The target is a DUF4439 domain-containing protein from Pseudonocardiales.

Target sequence: MSGDDSGTRKTIDQSSIDALQDVLATEHAALWVYSLVVAFLPTDLAARARADSEAHRKLRGLIEQTLSDVGARPVSALPSYSPPTPVTDSRSASALAVVAETDASARWRSLLERTVDLPLRGAALAALLECTGRCAQWRSSAGMTPVVPTFPGRTP

Starting binder sequence: MSKKERLKEFITENLEREAKLNGVEGFGISEEELENAIDIVADKVIELAKKRNPKLVVQSAIAVLLDLADVPGDSEEPEIDEDELKEIFKD

Predicted structure:
């Protein structure tokens, strides 16, 4: 006997659901990135990484709840992840955080283009701003220019 | 004027200046869509500026809004008047 607890079901279209699942997958990867990079950072940057990880954890929870509320099954994290280049020091750790925030920005920007749901568009815009700001801080720590990303959320 | 209203005017002025600098006379989205985006972004900037450098947060906001509004840009960070920004967040 299965329990089906279907309270108020929100209605959003399938394109919005698909875009949210893509964002969730990217948020899982971002959380993995932050779990890795902390070990390579000096005390002040490690504290930033933990705070940024917490921000992603909160977003992940909101996305998972949104998907569950509409009857979709939130995608799980992958069984394992690999960084695109080795992380060996503070600079390469900061660069990986830049990759994570860049990828997250791209998914939130894509959600903006794929949903007509106004509350979801507002949330995506706010999240994109958060990712852009974090990306800029990590770009600065990695010695990258420009510090603020040009065309946040667009893929190269 | 409230902090939020002053911030929204500041953001709007910077968007218009960047559009003009890049040779465009308008934005690639409606005035209503842009106003709504600026409203949402302004609330978020005020929240984030409590924990972070307001200059970086506002520069990020302008970059996001320029992209949303389809304003072509160069590889330079948006320039902002830091003294005016300080006045907005002074309380």
């Amino acid at each position: 006997m299965s329990g089906d607890d279907s309270g108020t079901r929100k209605t959003i279209d399938q394109s919005s659901i698909d875009a949210l699942q893509d964002v969730l997958a990217t948020e899982h990867a971002a959380l993995w990135v932050y779990s890795l990079v902390v070990a390579f950072l000096p005390t002040d940057l490690a504290a930033r990484a933990r705070a940024d990880s917490e921000a992603h954890r909160k977003l992940r929870g909101l996305i998972e709840q949104t998907l569950s509320d509409v009857g979709a099954r939130p995608v799980s994290a992958l069984p394992s992840y690999s960084p695109p280049t080795p992380v060996t020091d503070s600079r390469s750790a900061s660069a990986l955080a830049v990759v994570a925030e860049t990828d997250a920005s791209a998914r939130w920007r894509s959600l903006l283009e794929r949903t007509v749901d106004l509350p979801l568009r507002g949330a995506a815009l706010a999240a994109l701003l958060e990712c852009t700001g974090r990306c800029a801080q990590w770009r600065s720590s990695a010695g990258m220019t420009p510090v603020v990303p040009t065309f946040p959320g667009r893929t190269p | 004027m409230s902090k939020k209203e002053r911030l929204k005017e500041f953001i709007t002025e910077n968007l218009e200046r960047e559009a003009k600098l890049n040779g465009v006379e308008g934005f690639g989205i409606s005035e209503e869509e842009l106003e709504n985006a600026i409203d949402i972004v302004a609330d978020k900037v005020i929240e984030l500026a409590k924990k972070r450098n307001p200059k970086l947060v506002v520069q990020s906001a302008i970059a996001v809004l320029l992209d949303l509004a389809d304003v072509p840009g160069d590889s330079e960070e948006p320039e902002i008047d830091e003294d005016e920004l300080k006045e907005i967040f002074k309380d």

All structures and effects of edits described here are inferred from computational predictions, not measured.

## Step 1: L48V

Would you expect L48V, in binder helix 2, to destabilise the complex?

Result: Yes, the complex is likely destabilised, so the starting design remains the running best. Leucine rests against target L129 and E130, whereas valine only grazes E130. The shorter side chain probably cannot reach the hydrophobic L129.

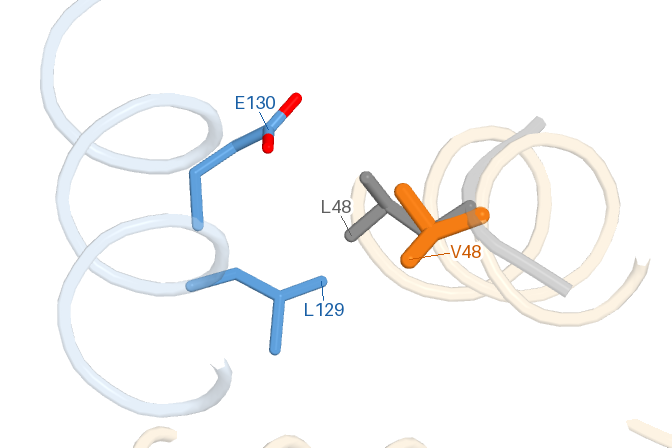
L48V beside target L129 and E130, with the old side chain gray, the new one orange and target residues blue. These views use one predicted model apiece and draw its polar contacts as dashes; the discussion ignores those that don't recur across predictions.

## Step 2: Q59Y

Should Q59Y, in binder helix 3, be avoided?

Result: Yes, predicted binding drops, and the edit is discarded. Glutamine lies against target V148, but tyrosine hardly meets it, suggesting that the rigid ring fits poorly. Binder A61 also loses contact with target L129.

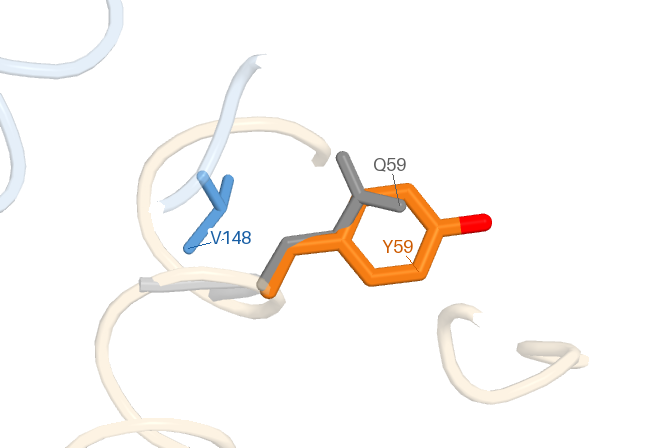
Q59Y beside target V148.

## Step 3: V64I

Is V64I, in helix 3, a good or bad idea for binding?

Result: Neither, really. Predicted binding holds steady, and valine stays. Isoleucine keeps the contacts with target L128, T132 and P152 and adds L129, so this largely nonpolar patch seems to accept an extra carbon without rewarding it.

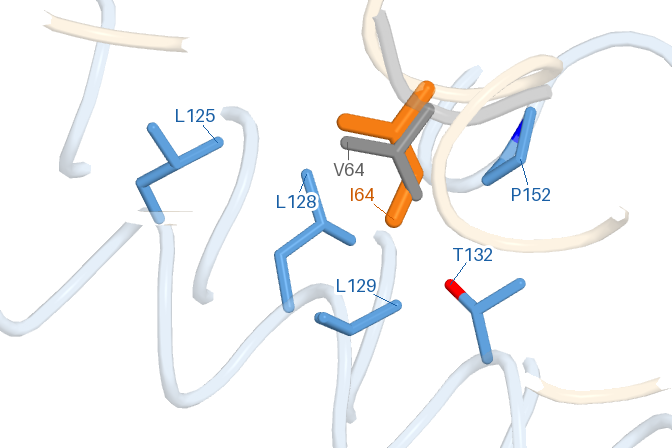
V64I among target L125, L128, L129, T132 and P152.

## Step 4: V45E+A63I

How does V45E+A63I, in helices 2 and 3, affect affinity?

Result: Predicted affinity falls sharply, and both edits are dropped. Position 45 only brushes target L129 before and after, but now brings a charge near that hydrophobic residue. Binder I63 trades alanine's contact with target P152 for V148 and F151, while binder L48 and A61 lose target L129. Either the charge or the bulk could be responsible.

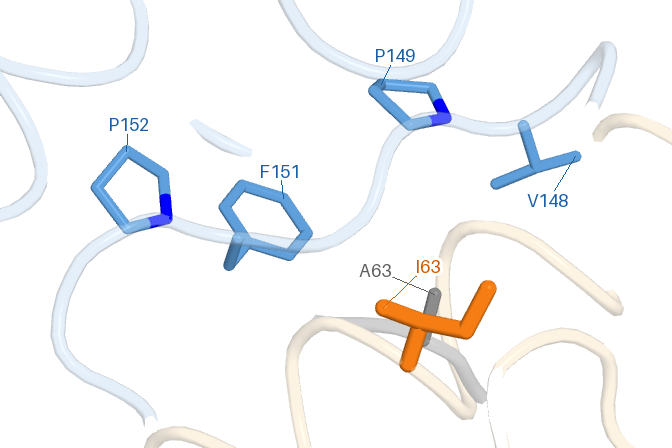
A63I near target V148, P149, F151 and P152.

## Step 5: K44N+G73W

Would K44N+G73W make a stronger or weaker candidate?

Result: Weaker, the prediction suggests, so neither edit is kept. In helix 2, K44 lies along target A126, L129 and E130 and forms a salt bridge with E130; asparagine retains only A126. In a binder loop, W73 settles against target T150 and F151, where glycine only skimmed F151. The two effects cannot be separated.

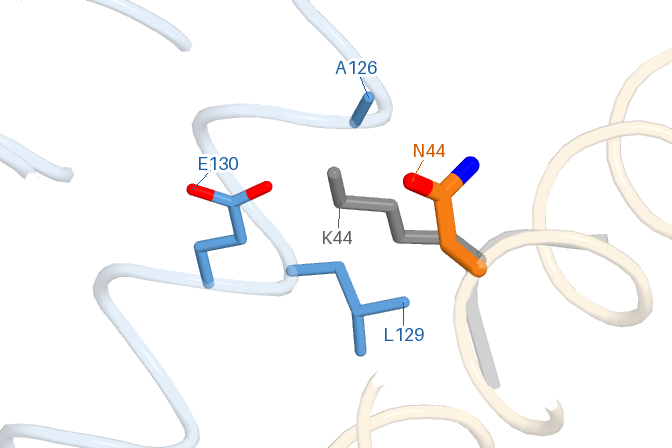
K44N beside target A126, L129 and E130.

## Step 6: D67S

Would you expect D67S, in helix 3, to destabilise the complex?

Result: No, the complex is likely stabilised, and this variant becomes the running best. Aspartate forms salt bridges with target R109 and R154. Serine gives these up, instead hydrogen bonding to target R109 and the backbone of P152 and nestling against F151. A small, uncharged residue may fit this spot better, despite the neighbouring positive charges.

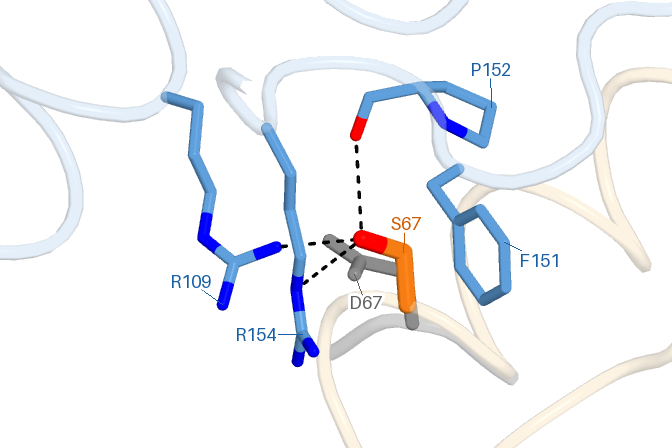
D67S among target R109, F151, P152 and R154.

## Step 7: A37M

Should A37M, in helix 2, be avoided?

Result: Not necessarily; it is predicted to be neutral, though it is not adopted. Methionine leans on target L125, which alanine scarcely reaches. Binder I40 and V41 already cover that leucine, so more contact may be redundant.

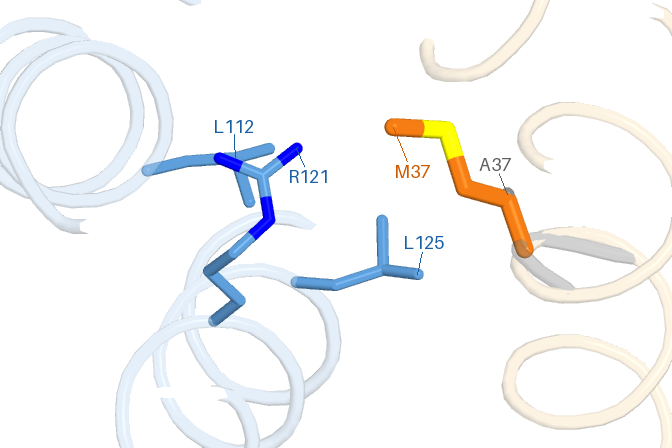
A37M near target L112, R121 and L125.

## Step 8: K44T+R52I

Is K44T+R52I a good or bad idea for binding?

Result: Neither. Modelled binding holds steady, and the running best stands. Binder T44 keeps target A126 and L129 but loses the E130 salt bridge. In the loop after helix 2, isoleucine replaces arginine's polar links to target D52 and Q137 with packing against R134 and Q137. It also removes a positive charge near target R134, so gains and losses may cancel.

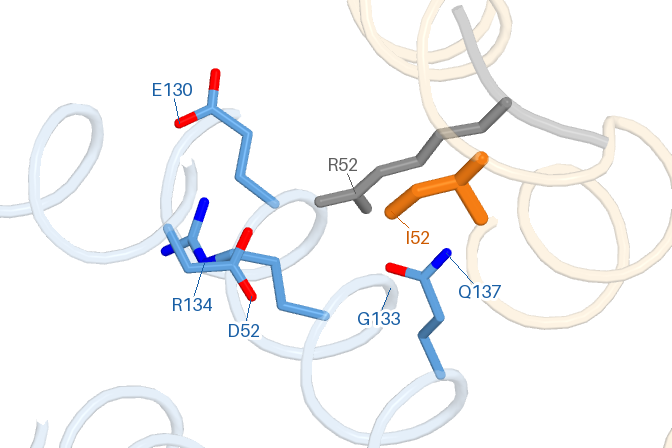
Binder edit R52I near target D52, R134 and Q137.

## Step 9: R52Q+A63L

What does R52Q+A63L do to affinity?

Result: Computed affinity decreases, and the pair is discarded. Binder Q52 touches target Q137 but lacks arginine's salt bridge and hydrogen bond. Binder L63 keeps target P152 and adds V148. As in step 4, a larger residue 63 accompanies a loss, which hints at crowding, although neither step isolates it.

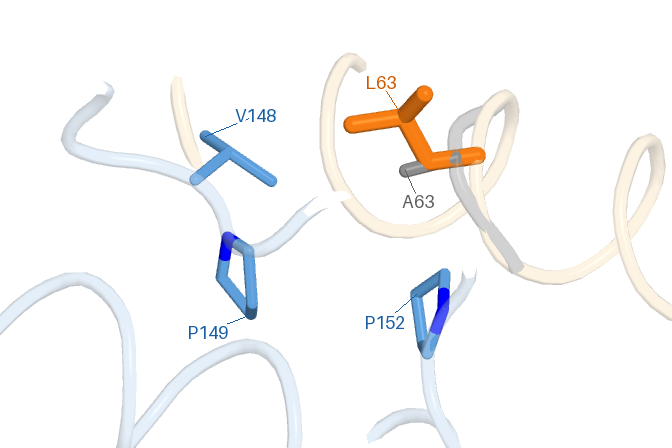
A63L beside target V148, P149 and P152.

## Step 10: E77W

Would E77W, in the loop after helix 3, make a stronger or weaker candidate?

Result: Weaker, by prediction, so glutamate stays. It hydrogen bonds to the backbone of target V147 and V148, whereas tryptophan merely lies against P146 and V148. A carboxylate is well suited to accepting bonds from backbone amides, and nonpolar contact apparently cannot replace them.

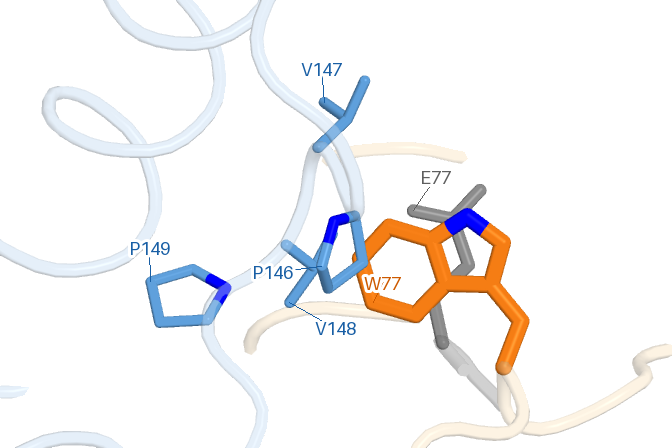
E77W beside target P146, V147, V148 and P149.

## Step 11: D70E

Would you expect D70E, in the same loop, to destabilise the complex?

Result: No, stability likely stays the same, and the edit is not kept. D70 has no consistent target partner in the running best, and the longer glutamate only grazes target R154, apparently too lightly to matter.

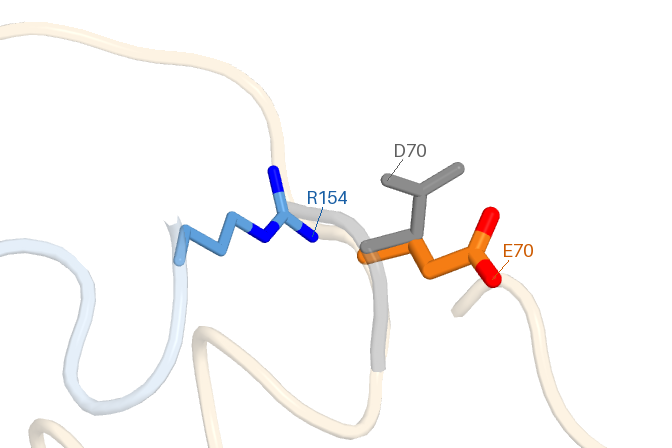
D70E near target R154.

## Step 12: L48K

Should L48K be avoided?

Result: Yes, binding is expected to drop, so leucine stays. Lysine gains a salt bridge with target E130 but abandons L129, and binder K44 loses its own bridge to E130. The ion pair thus simply changes hands. As with valine, the likely cost is lost hydrophobic contact with target L129.

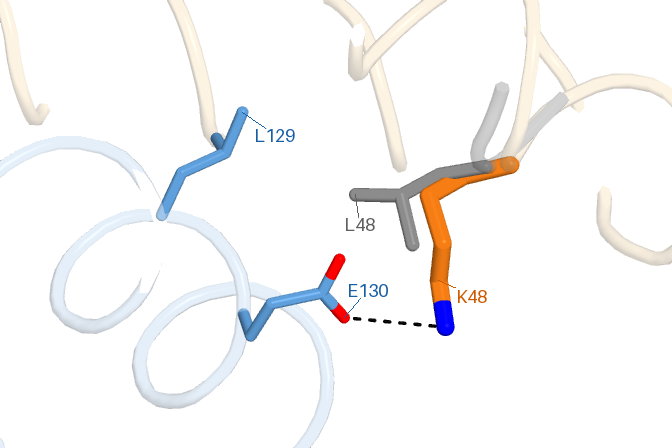
L48K beside target L129 and E130.

## Step 13: G73R+E77D

Is G73R+E77D a good or bad idea for binding?

Result: A good idea: predicted affinity rises, and both loop edits join D67S in the running best. Where glycine made little contact, R73 lies along target T150 and F151 and hydrogen bonds to the T150 backbone. The shorter D77 keeps the bonds to the backbone of target V147 and V148, and extends its packing from V148 to P146 and V147. Either edit, or both, may supply the gain.

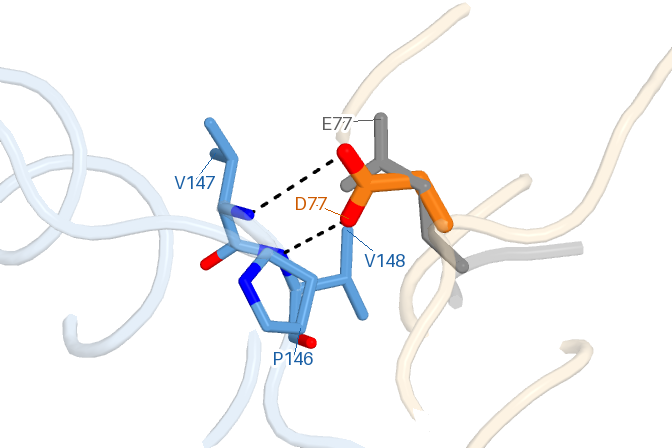
E77D beside target P146, V147 and V148.

## Step 14: P54K

How does P54K, early in helix 3, affect affinity?

Result: There is no discernible effect on predicted affinity, and proline stays. Neither residue makes lasting contact with the target, which probably explains the indifference.

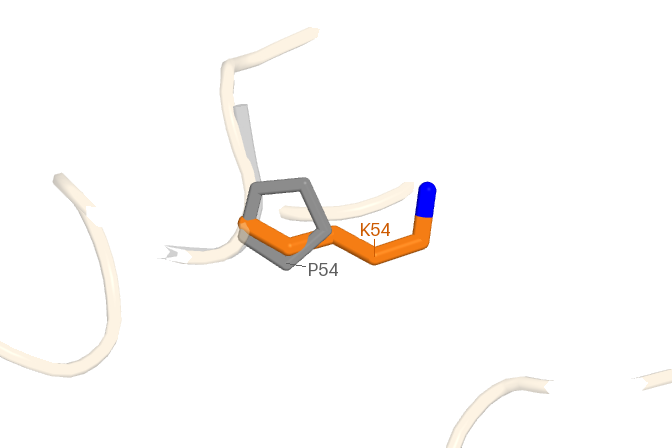
P54K, with no target residue close enough to draw.

## Step 15: R52A+S67G

Would R52A+S67G make a stronger or weaker candidate?

Result: Neither; it is modelled as equivalent and is not adopted. Alanine removes the positive charge near target R134 and just brushes Q137. Glycine keeps only a backbone hydrogen bond to target R154, losing R109, F151 and P152. Relieved repulsion may offset those losses, or the gain in step 6 may owe more to removing aspartate than to adding serine.

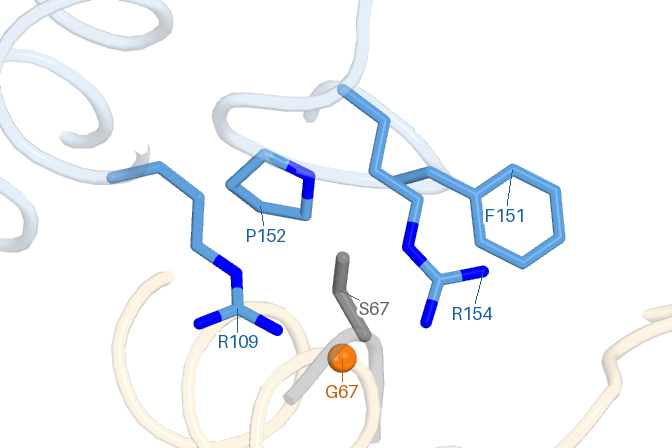
S67G among target R109, F151, P152 and R154.

## Step 16: K44R+V57F

Would you expect K44R+V57F to destabilise the complex?

Result: No, stability is likely unchanged, and the running best stands. Arginine preserves the contact with target L129 and the E130 salt bridge but loses A126. In helix 3, F57 reaches target G133 and Q137, whereas valine only skimmed L129. Binder L48 loses both its target contacts, perhaps cancelling the new packing.

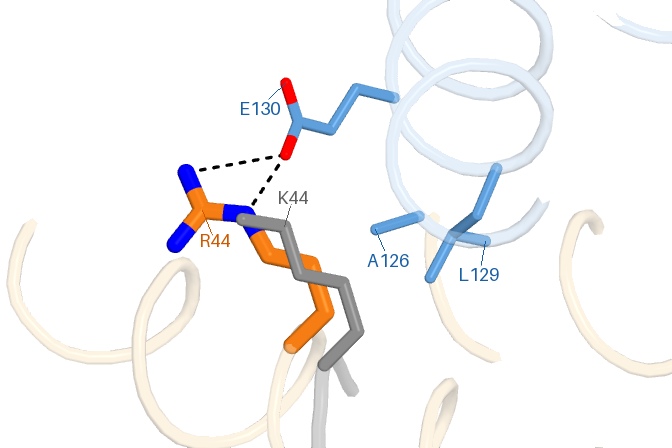
K44R beside target A126, L129 and E130.

## What this target wants

The best design overall carries D67S+G73R+E77D. It is predicted to bind better than the starting design, with a confidently modelled interface.

Final sequence: MSKKERLKEFITENLEREAKLNGVEGFGISEEELENAIDIVADKVIELAKKRNPKLVVQSAIAVLLSLADVPRDSEDPEIDEDELKEIFKD

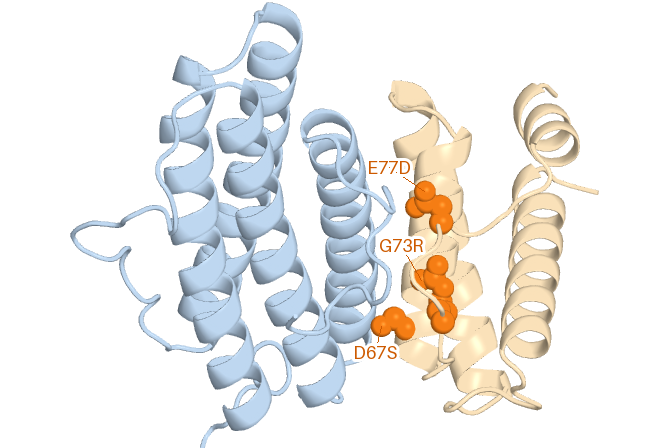
The final complex, with the target pale blue, the binder pale orange and side chains that differ from the start as orange spheres.

Against the target's helical face, the predictions favor mostly hydrophobic side chains: binder I40 and V41 on target L125, binder L48 and A61 on target L129, binder L56 on target A136 and Q137, and binder V64 on target L128 and T132. Position 48 prefers leucine to valine or lysine. Binder K44 pairs with target E130, though arginine and threonine are each tolerated alongside another edit.

Along the target's loop from P146 to R154, the predictions favor hydrogen bonds to the backbone and a close fit. That means a small, uncharged residue at binder position 67 and a carboxylate at 77, with R73 plus D77 the best combination tried.

They argue against tyrosine at binder position 59 and tryptophan at 77. Larger residues at 63, glutamate at 45 and K44N+G73W also look unfavorable, although that evidence comes only from paired edits.